User: A tyrosine on a strand lies among the helical residues of this site on a euryarchaeal RelE/ParE family toxin, part of a type II toxin-antitoxin system. How does the nanobody meet it?

Target: MGRYNIEYTEIADRHLNIIKRRDGDYLSKIIDKIDFCLGEHLFDHIQQCNKKKLKGKKNTHRLHVQRKYTVFYTISDAEQNTSVVVHMVMDYKTAHKRYSHIDL

Starting nanobody: QGQLVESGGGLVQPGGSLRLSCADAGSLFRILTMGWYRQAPGKERELVARIGNNGNTNYADFVKGRFTISRDNAKSTLYLQMNSLKPEDTAMYYCAKSYSWDPSGTKDYWGQGTRVTVSA

Here is the predicted structure of the unmutated complex.
């Protein structure tokens, strides 16, 4: 049993399917990083898990995957159950340009 | 995004066992919450068991330890081991997939089902 449930939005699903087609071997690395960094170590400060809450945002967080992809997520806290909602996955360069416009 | 294909249903005597399988062709199987639902004639479809992408499981109260849900992400396959079957377990069994742990929000694709009949 992992520590935190991970949910994906329809948008995140579409992004992951694009990545599957374009860069299929890397898809597993993205999902493995999400599972490890968000599913097991959501609140832990671990060197392999480049996580950050976006400054000035209420509940917008991002996880970098080896400077190639960025995962945007929120933390949902309902009835003493903490879960993660993955909203978007995009290439690192595009994500960097969009930080100020992303408020989940 | 593949079609879900259930198998393993059949006719079994009370106290018997069956193992249901559900294959999903999609490589995104790993991110899904998977579940088994059942529907007996004249009744509403009800959750039997679900398993999250992190391995968390949830069973309906009527299961009472008789069924075990599991998944094999390498084979994109969901399983339900059903032991100590009772006539009340007679139903169509459906595999379902969802992006959300909470089944109330995002209903997902369903297979066509596999029939389980438990009769003396």
């Amino acid at each position: 049993m992992g520590r935190y449930n991970i949910e994906y939005t329809e948008i995140a699903d579409r992004h992951l399917n694009i990545i599957k087609r374009r860069d299929g071997d890397y898809l597993s690395k993205i999902i493995d990083k999400i599972d490890f960094c968000l599913g097991e170590h959501l609140f832990d400060h671990i060197q392999q898990c480049n996580k950050k809450k976006l400054k000035g945002k209420k509940n917008t967080h991002r996880l970098h995957v080896q400077r190639k992809y960025t995962v945007f997520y929120t933390i949902s806290d309902a009835e003493q159950n903490t879960s993660v909602v993955v909203h978007m996955v995009m290439d690192y360069k595009t994500a960097h340009k969009r930080y100020s416009h992303i408020d989940l | 995004q593949g079609q879900l294909v259930e198998s393993g249903g059949g006719l079994v005597q009370p106290g018997g066992s069956l193992r249901l399988s559900c294959a999903d062709a999609g490589s995104l199987f790993r991110i899904l919450t998977m579940g088994w639902y059942r529907q007996a004639p004249g009744k509403e479809r009800e959750l039997v068991a679900r398993i999250g992408n992190n391995g968390n499981t949830n069973y309906a109260d009527f299961v009472k330890g008789r069924f075990t849900i599991s998944r094999d992400n390498a084979k994109s396959t969901l399983y339900l081991q059903m032991n100590s079957l009772k006539p009340e377990d007679t139903a169509m069994y459906y595999c379902a997939k969802s992006y959300s742990w909470d089944p109330s929000g995002t209903k997902d694709y369903w297979g066509q089902g596999t029939r389980v009949t438990v009769s003396a």

Model: All structures and binding outcomes here come from computation, not measurement. Each chain is numbered sequentially, with no antibody scheme. CDR1 lies against that tyrosine, target Tyr8, and nearby helical residues. CDR2 meets target Asn5 and Ile6, and CDR3 reaches target Asp13. Each mutant is compared with the parent, the best design so far.

User: Binder Ile31 in CDR1 packs against Tyr8 and the target's own Ile31. What does Ile31→Leu do?

Model: It gives a large predicted loss, and the parent stays. The mutant cannot be placed reliably on the target. Leucine is as large as isoleucine but branches farther from the backbone, so shape probably matters here.

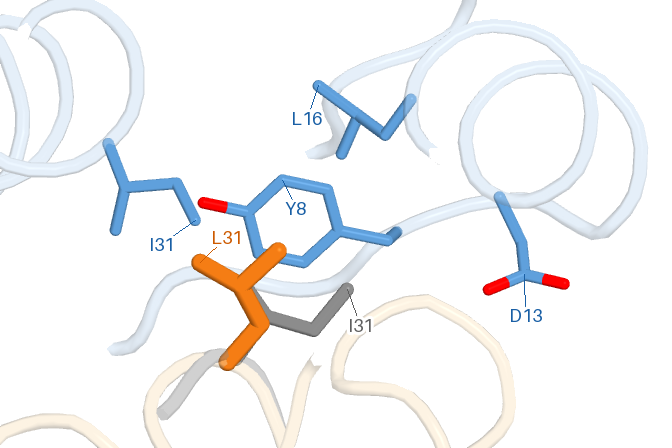
Ile31→Leu overlaid on the parent's pose near target Tyr8, Leu16 and Ile31, with the old side chain gray, the new one orange and target residues blue. Throughout, dashed lines are the polar contacts of just the one model drawn; the discussion ignores those that don't recur across predictions.

User: Binder Tyr99 in CDR3 rests against target Asp13 and hydrogen-bonds to it. What about Tyr99→Ala?

Model: That is expected to hurt badly and is dropped. No dependable pose emerges, but a methyl group presumably replaces neither the ring's packing nor the hydrogen bond.

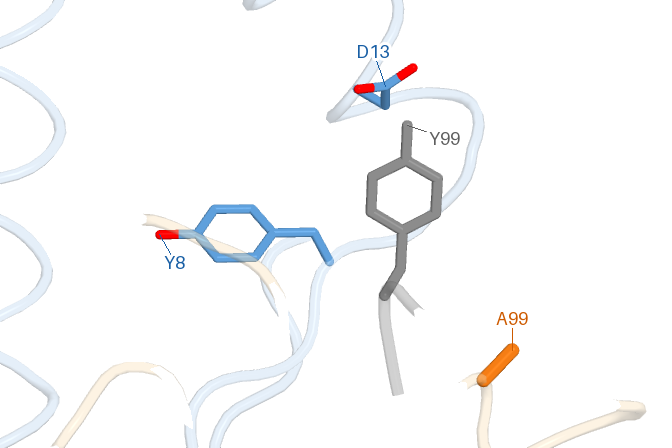
Tyr99→Ala overlaid on the parent's pose, with target Tyr8 and Asp13.

User: Binder Leu28 sits against target Leu16, Asn17 and Leu27. What if Leu28→Asn comes with Ile31→Val, at the position facing target Tyr8 and Ile31?

Model: The pair is computed to be unfavorable and is not kept. Its placement is uncertain. Both mutations remove nonpolar surface from a largely hydrophobic contact, so either could be responsible.

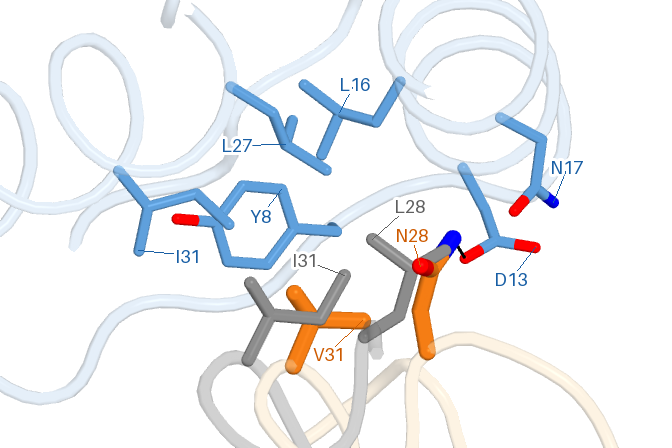
Leu28→Asn and Ile31→Val, with target Tyr8, Leu16, Asn17, Leu27 and Ile31.

User: Binder Asn56 in CDR2 grazes target Asn5, while Ser104 in CDR3 has no stable contact. How do Asn56→Ile and Ser104→Gly fare?

Model: The prediction is essentially unchanged, so the parent stays. Ile56 only brushes target Met1, Gly2 and Asn5, and Gly104 holds nothing, which may explain the indifference.

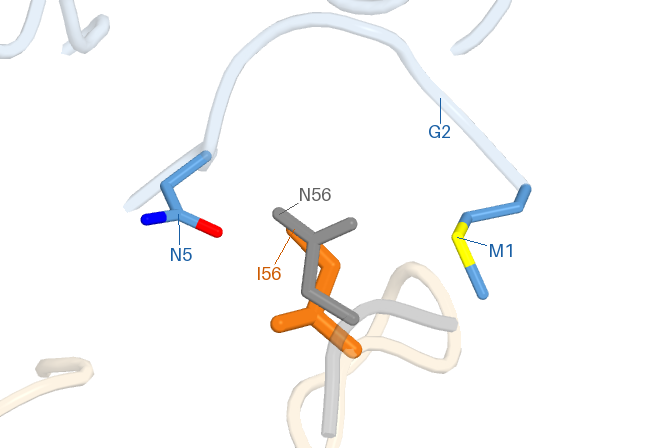
Asn56→Ile, with target Met1, Gly2 and Asn5.

User: Binder Ser27 in CDR1 just reaches target Lys20. What happens with Ser27→Tyr?

Model: A large predicted loss rules it out. The complex has no trustworthy arrangement; possibly there is too little room for a ring.

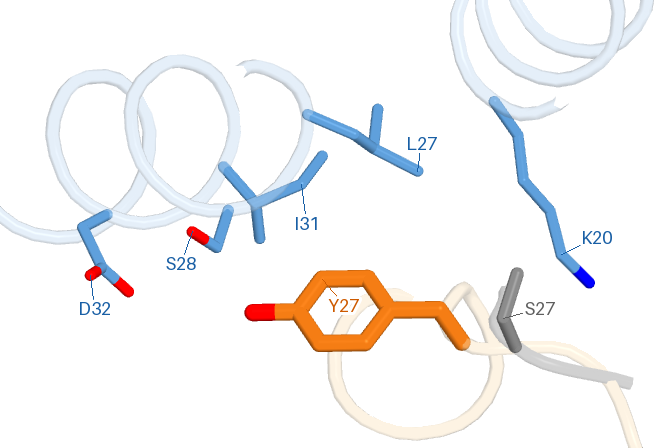
Ser27→Tyr, with target Lys20, Leu27, Ser28, Ile31 and Asp32.

User: Binder Arg30 packs against target Ile31 and forms a salt bridge with Asp32, while binder Asn54 hydrogen-bonds to target Asn5. What about Arg30→Tyr with Asn54→Trp?

Model: Together they are computed to be strongly unfavorable and are discarded. The pose is unresolved. Losing the charge pair could be the cause, as could replacing a small amide with a bulky indole.

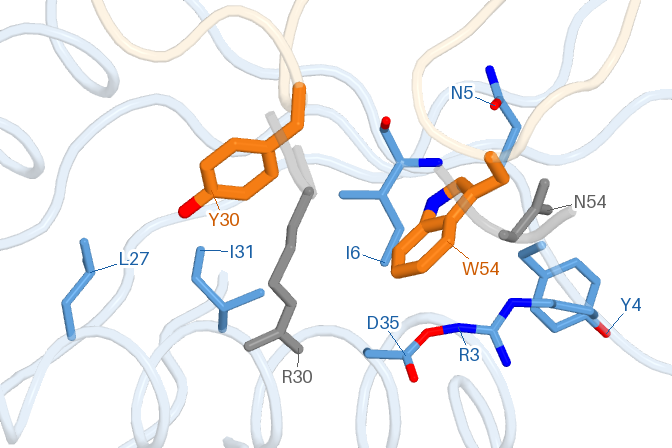
Arg30→Tyr and Asn54→Trp, with target Asn5, Ile6, Ile31 and Asp35.

User: Binder Asn53 in CDR2 hydrogen-bonds to the backbone of target Ile6. And Asn53→Arg?

Model: It is expected to hurt, so asparagine stays. The mutant has no reliable placement. A short amide may reach that backbone in a way that long, charged arginine cannot.

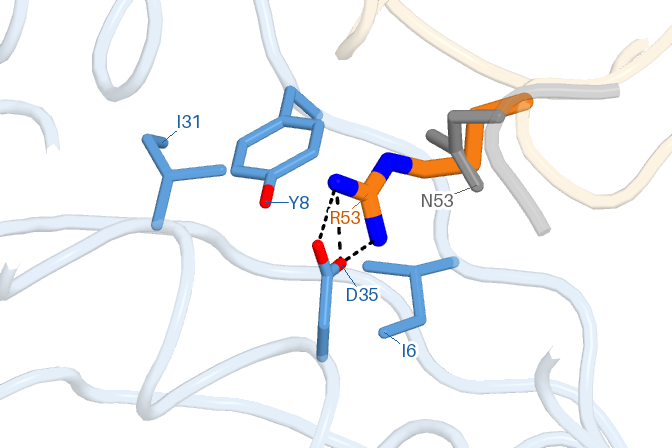
Asn53→Arg, with target Ile6, Tyr8, Ile31 and Asp35.

User: Back at the binder serine that skims target Lys20, what does Ser27→Ile do?

Model: The predicted loss is large, and serine stays. Again the pose is uncertain. With both an aromatic and a branched replacement faring poorly, this position seems to prefer something small and polar.

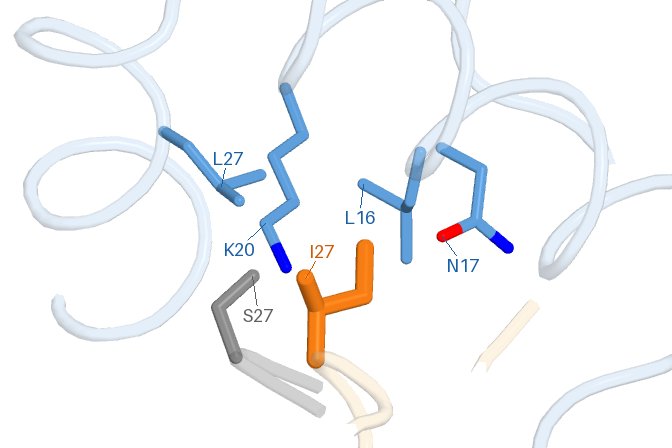
Ser27→Ile, with target Leu16, Asn17, Lys20 and Leu27.

User: Binder Pro103 in CDR3 has no lasting contact with the target. What about Pro103→Gly?

Model: This is a predicted gain, and the mutant becomes the parent. Gly103 lightly touches target Glu7, Ser76 and Val85, and binder Lys107 gains a salt bridge with target Glu10. Removing proline's backbone constraint may let the loop settle better.

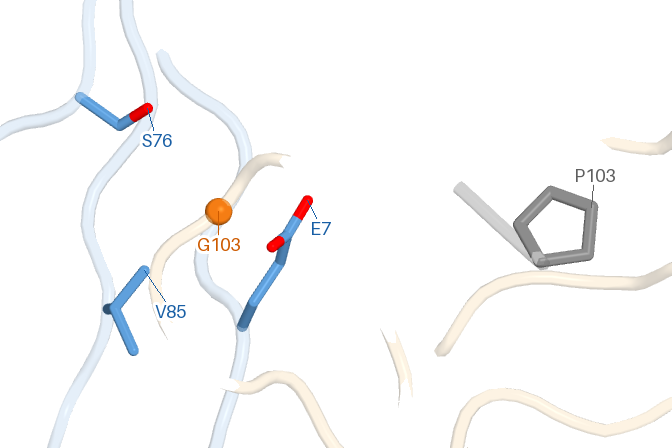
Pro103→Gly, with the old binder overlaid on the new pose near target Glu7, Ser76 and Val85.

User: Binder Ser100 hydrogen-bonds to target Glu7, packs against Glu7 and Val85, and pairs backbone to backbone with Tyr8. What does Ser100→Ala do?

Model: It is computed to be favorable and joins Gly103 in the parent. Ala100 gives up Glu7 but keeps the backbone hydrogen bond and the Val85 packing, so a methyl may suit that valine better. Elsewhere, binder Leu28 picks up target Asn17, and binder Arg30 gains salt bridges with target Asp32 and Asp35, relative to the previous parent.

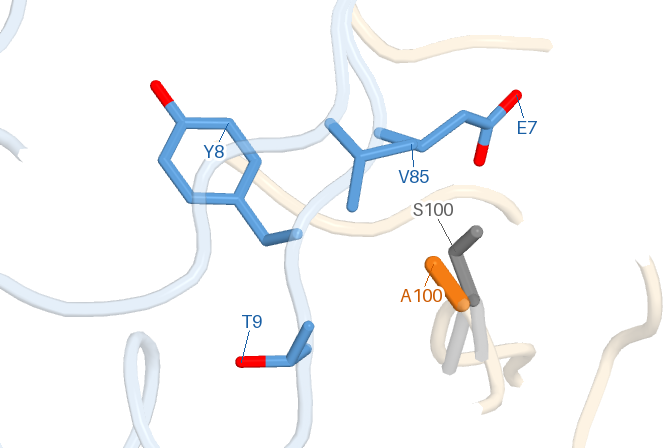
Ser100→Ala, with target Glu7, Tyr8, Thr9 and Val85.

User: Binder Leu28 now lies against target Leu16, Asn17, Lys20 and Leu27. What if Leu28→Arg comes with Ala100→Ser, beside target Tyr8 and Val85?

Model: The pair is expected to hurt greatly, and neither is kept. No convincing pose results. Serine undoes the previous gain, and arginine probably fits poorly among leucines and a lysine, though its share is not isolated.

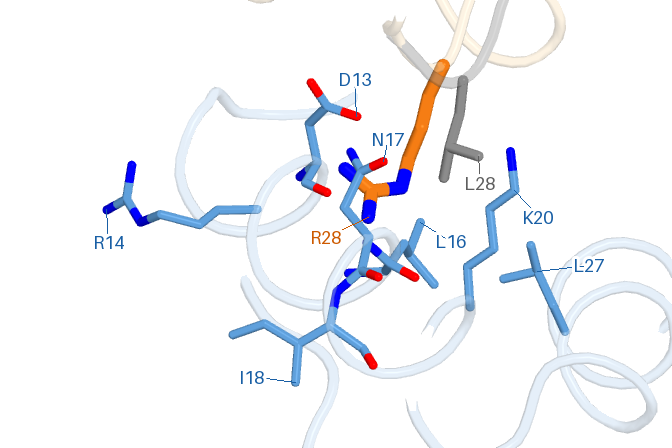
Leu28→Arg overlaid on the parent's pose, with target Leu16, Asn17, Lys20 and Leu27.

User: Leu28 keeps those neighbors, and binder Ile31 touches target Tyr8, Asp13 and Ile31. How about Leu28→Phe with Ile31→Val?

Model: That is a predicted loss, so the parent stands. Phe28 packs against target Leu16, Lys20, Leu27 and Ile31, and its backbone hydrogen-bonds to Asp13. Val31 retains only Tyr8, while binder Arg30 loses target Ile31 and Asp32. Redistributing bulk may shift CDR1, but neither mutation can be blamed alone.

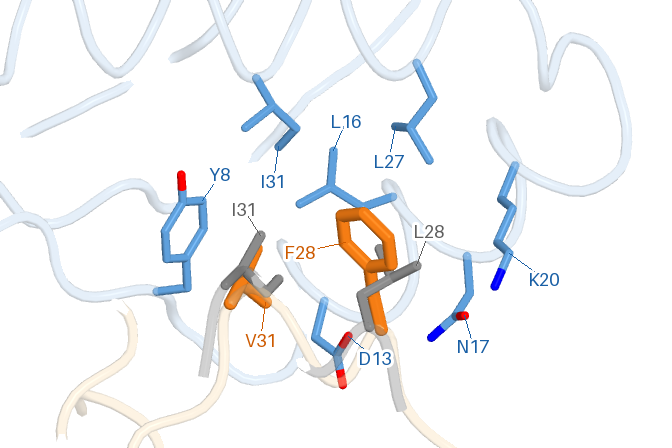
Leu28→Phe and Ile31→Val, with target Tyr8, Asp13, Leu16, Lys20, Leu27 and Ile31.

User: Binder Asp102 and Thr106 in CDR3 make no consistent target contact. What do Asp102→Asn and Thr106→Ser do?

Model: They are computed to be about neutral and are left out. Asn102 merely grazes target His87, and Ser106 stays unengaged, so little seems to depend on these conservative swaps.

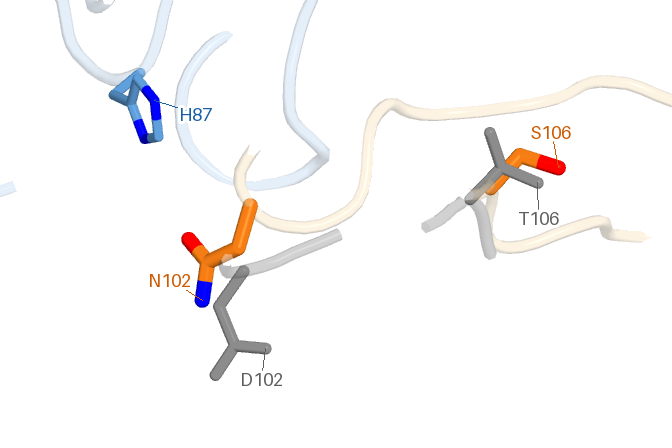
Asp102→Asn and Thr106→Ser, with target His87.

User: Binder Ser104 still has no steady partner. What about Ser104→Gly alone?

Model: No real change is predicted, and the parent stays. Gly104 finds no partner either. A hydrogen bond from binder Thr33 to target Glu7 disappears, apparently at little cost.

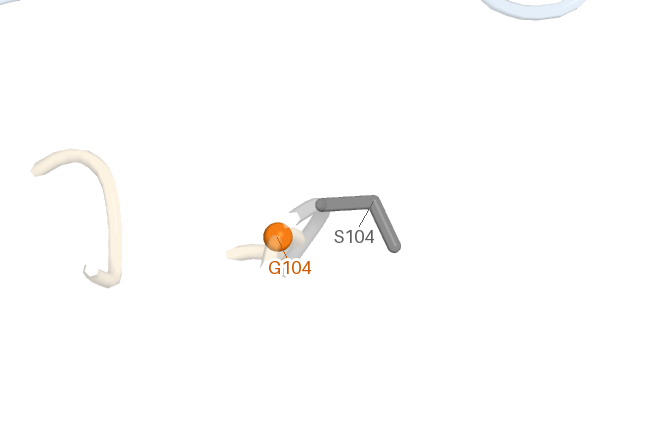
Ser104→Gly, with no target residue near enough to draw.

User: Binder Tyr99 now packs along target Thr9, Glu10 and Asp13, hydrogen-bonding to Asp13. What does Tyr99→Phe do?

Model: It brings a large predicted loss, so tyrosine stays. The mutant cannot be positioned with confidence. Since only the hydroxyl is removed, its bond to Asp13 is probably central, which also fits the alanine result.

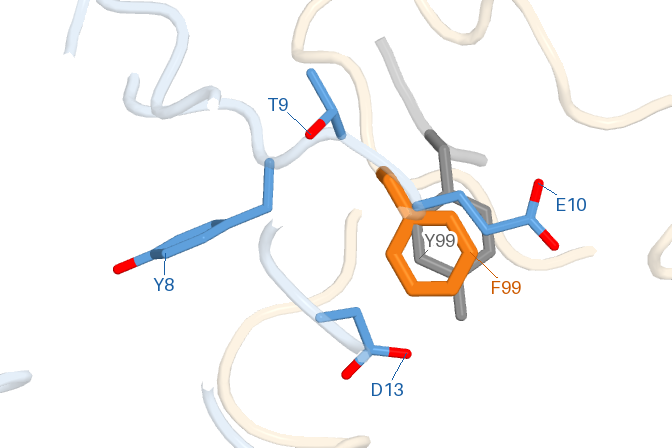
Tyr99→Phe overlaid on the parent's pose, with target Tyr8, Thr9, Glu10 and Asp13.

User: Binder Leu32 and Met34 in CDR1 have no stable target contact. What about Leu32→His with Met34→Leu?

Model: The pair is expected to help, and both enter the parent. His32 hydrogen-bonds to target Asp13, while Leu34 remains unengaged. Binder Ser27 gains a hydrogen bond to target Asn17 and packing against Lys20, and binder Asn53 packs against target Ile6. In exchange, binder Leu28 leaves Lys20, binder Ile31 leaves Asp13, and binder Asn54 loses its hydrogen bond to Asn5. Another polar partner for Asp13 is a plausible cause, but Leu34 could contribute by reshaping the loop.

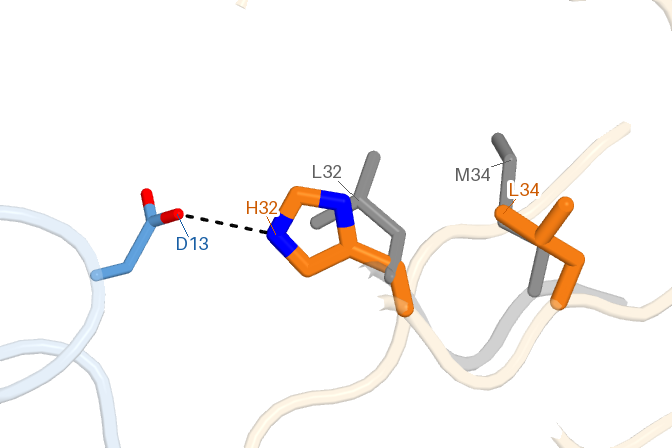
Leu32→His and Met34→Leu, with target Asp13.

User: Which design is best overall?

Model: The one carrying Leu32→His, Met34→Leu, Ser100→Ala and Pro103→Gly. It shows a large predicted gain over the start, with moderate confidence in its modelled interface.

Final nanobody: QGQLVESGGGLVQPGGSLRLSCADAGSLFRIHTLGWYRQAPGKERELVARIGNNGNTNYADFVKGRFTISRDNAKSTLYLQMNSLKPEDTAMYYCAKSYAWDGSGTKDYWGQGTRVTVSA

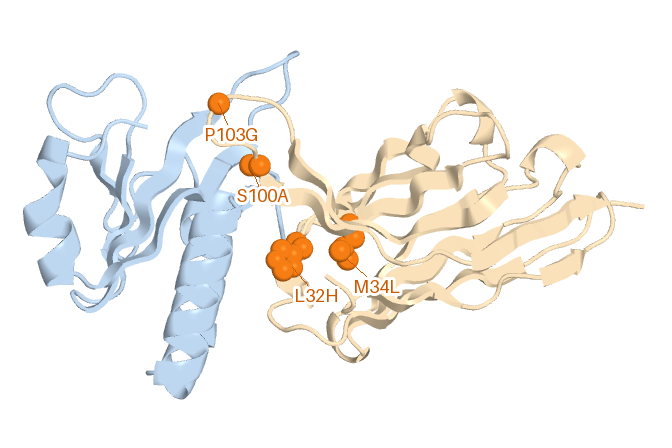
The final complex, with the target pale blue, the binder pale orange and side chains that differ from the start as orange spheres.

User: What does this target want from a binder?

Model: The predictions favor hydrogen-bond donors around target Asp13: binder Tyr99 with its hydroxyl, and His32, tested only alongside Leu34. They favor aliphatic packing from binder Leu28 and Ile31 against target Tyr8, Leu16, Leu27 and Ile31. Along the target's strand, they prefer the short amide of binder Asn53 at Ile6, and a small Ala100 pairing with Tyr8's backbone, with flexible Gly103 nearby. Positive side chains complement the acidic surface in the model, binder Arg30 meeting target Asp32 and Asp35, and binder Lys107 meeting target Glu10, though neither is tested alone.

The predictions argue against bulk at binder position 27, leucine at 31, arginine at 53 and removing the hydroxyl at 99. Replacing Leu28, Arg30 or Asn54, or shortening Ile31 to valine, also looks unfavorable, though that evidence comes only from paired mutations.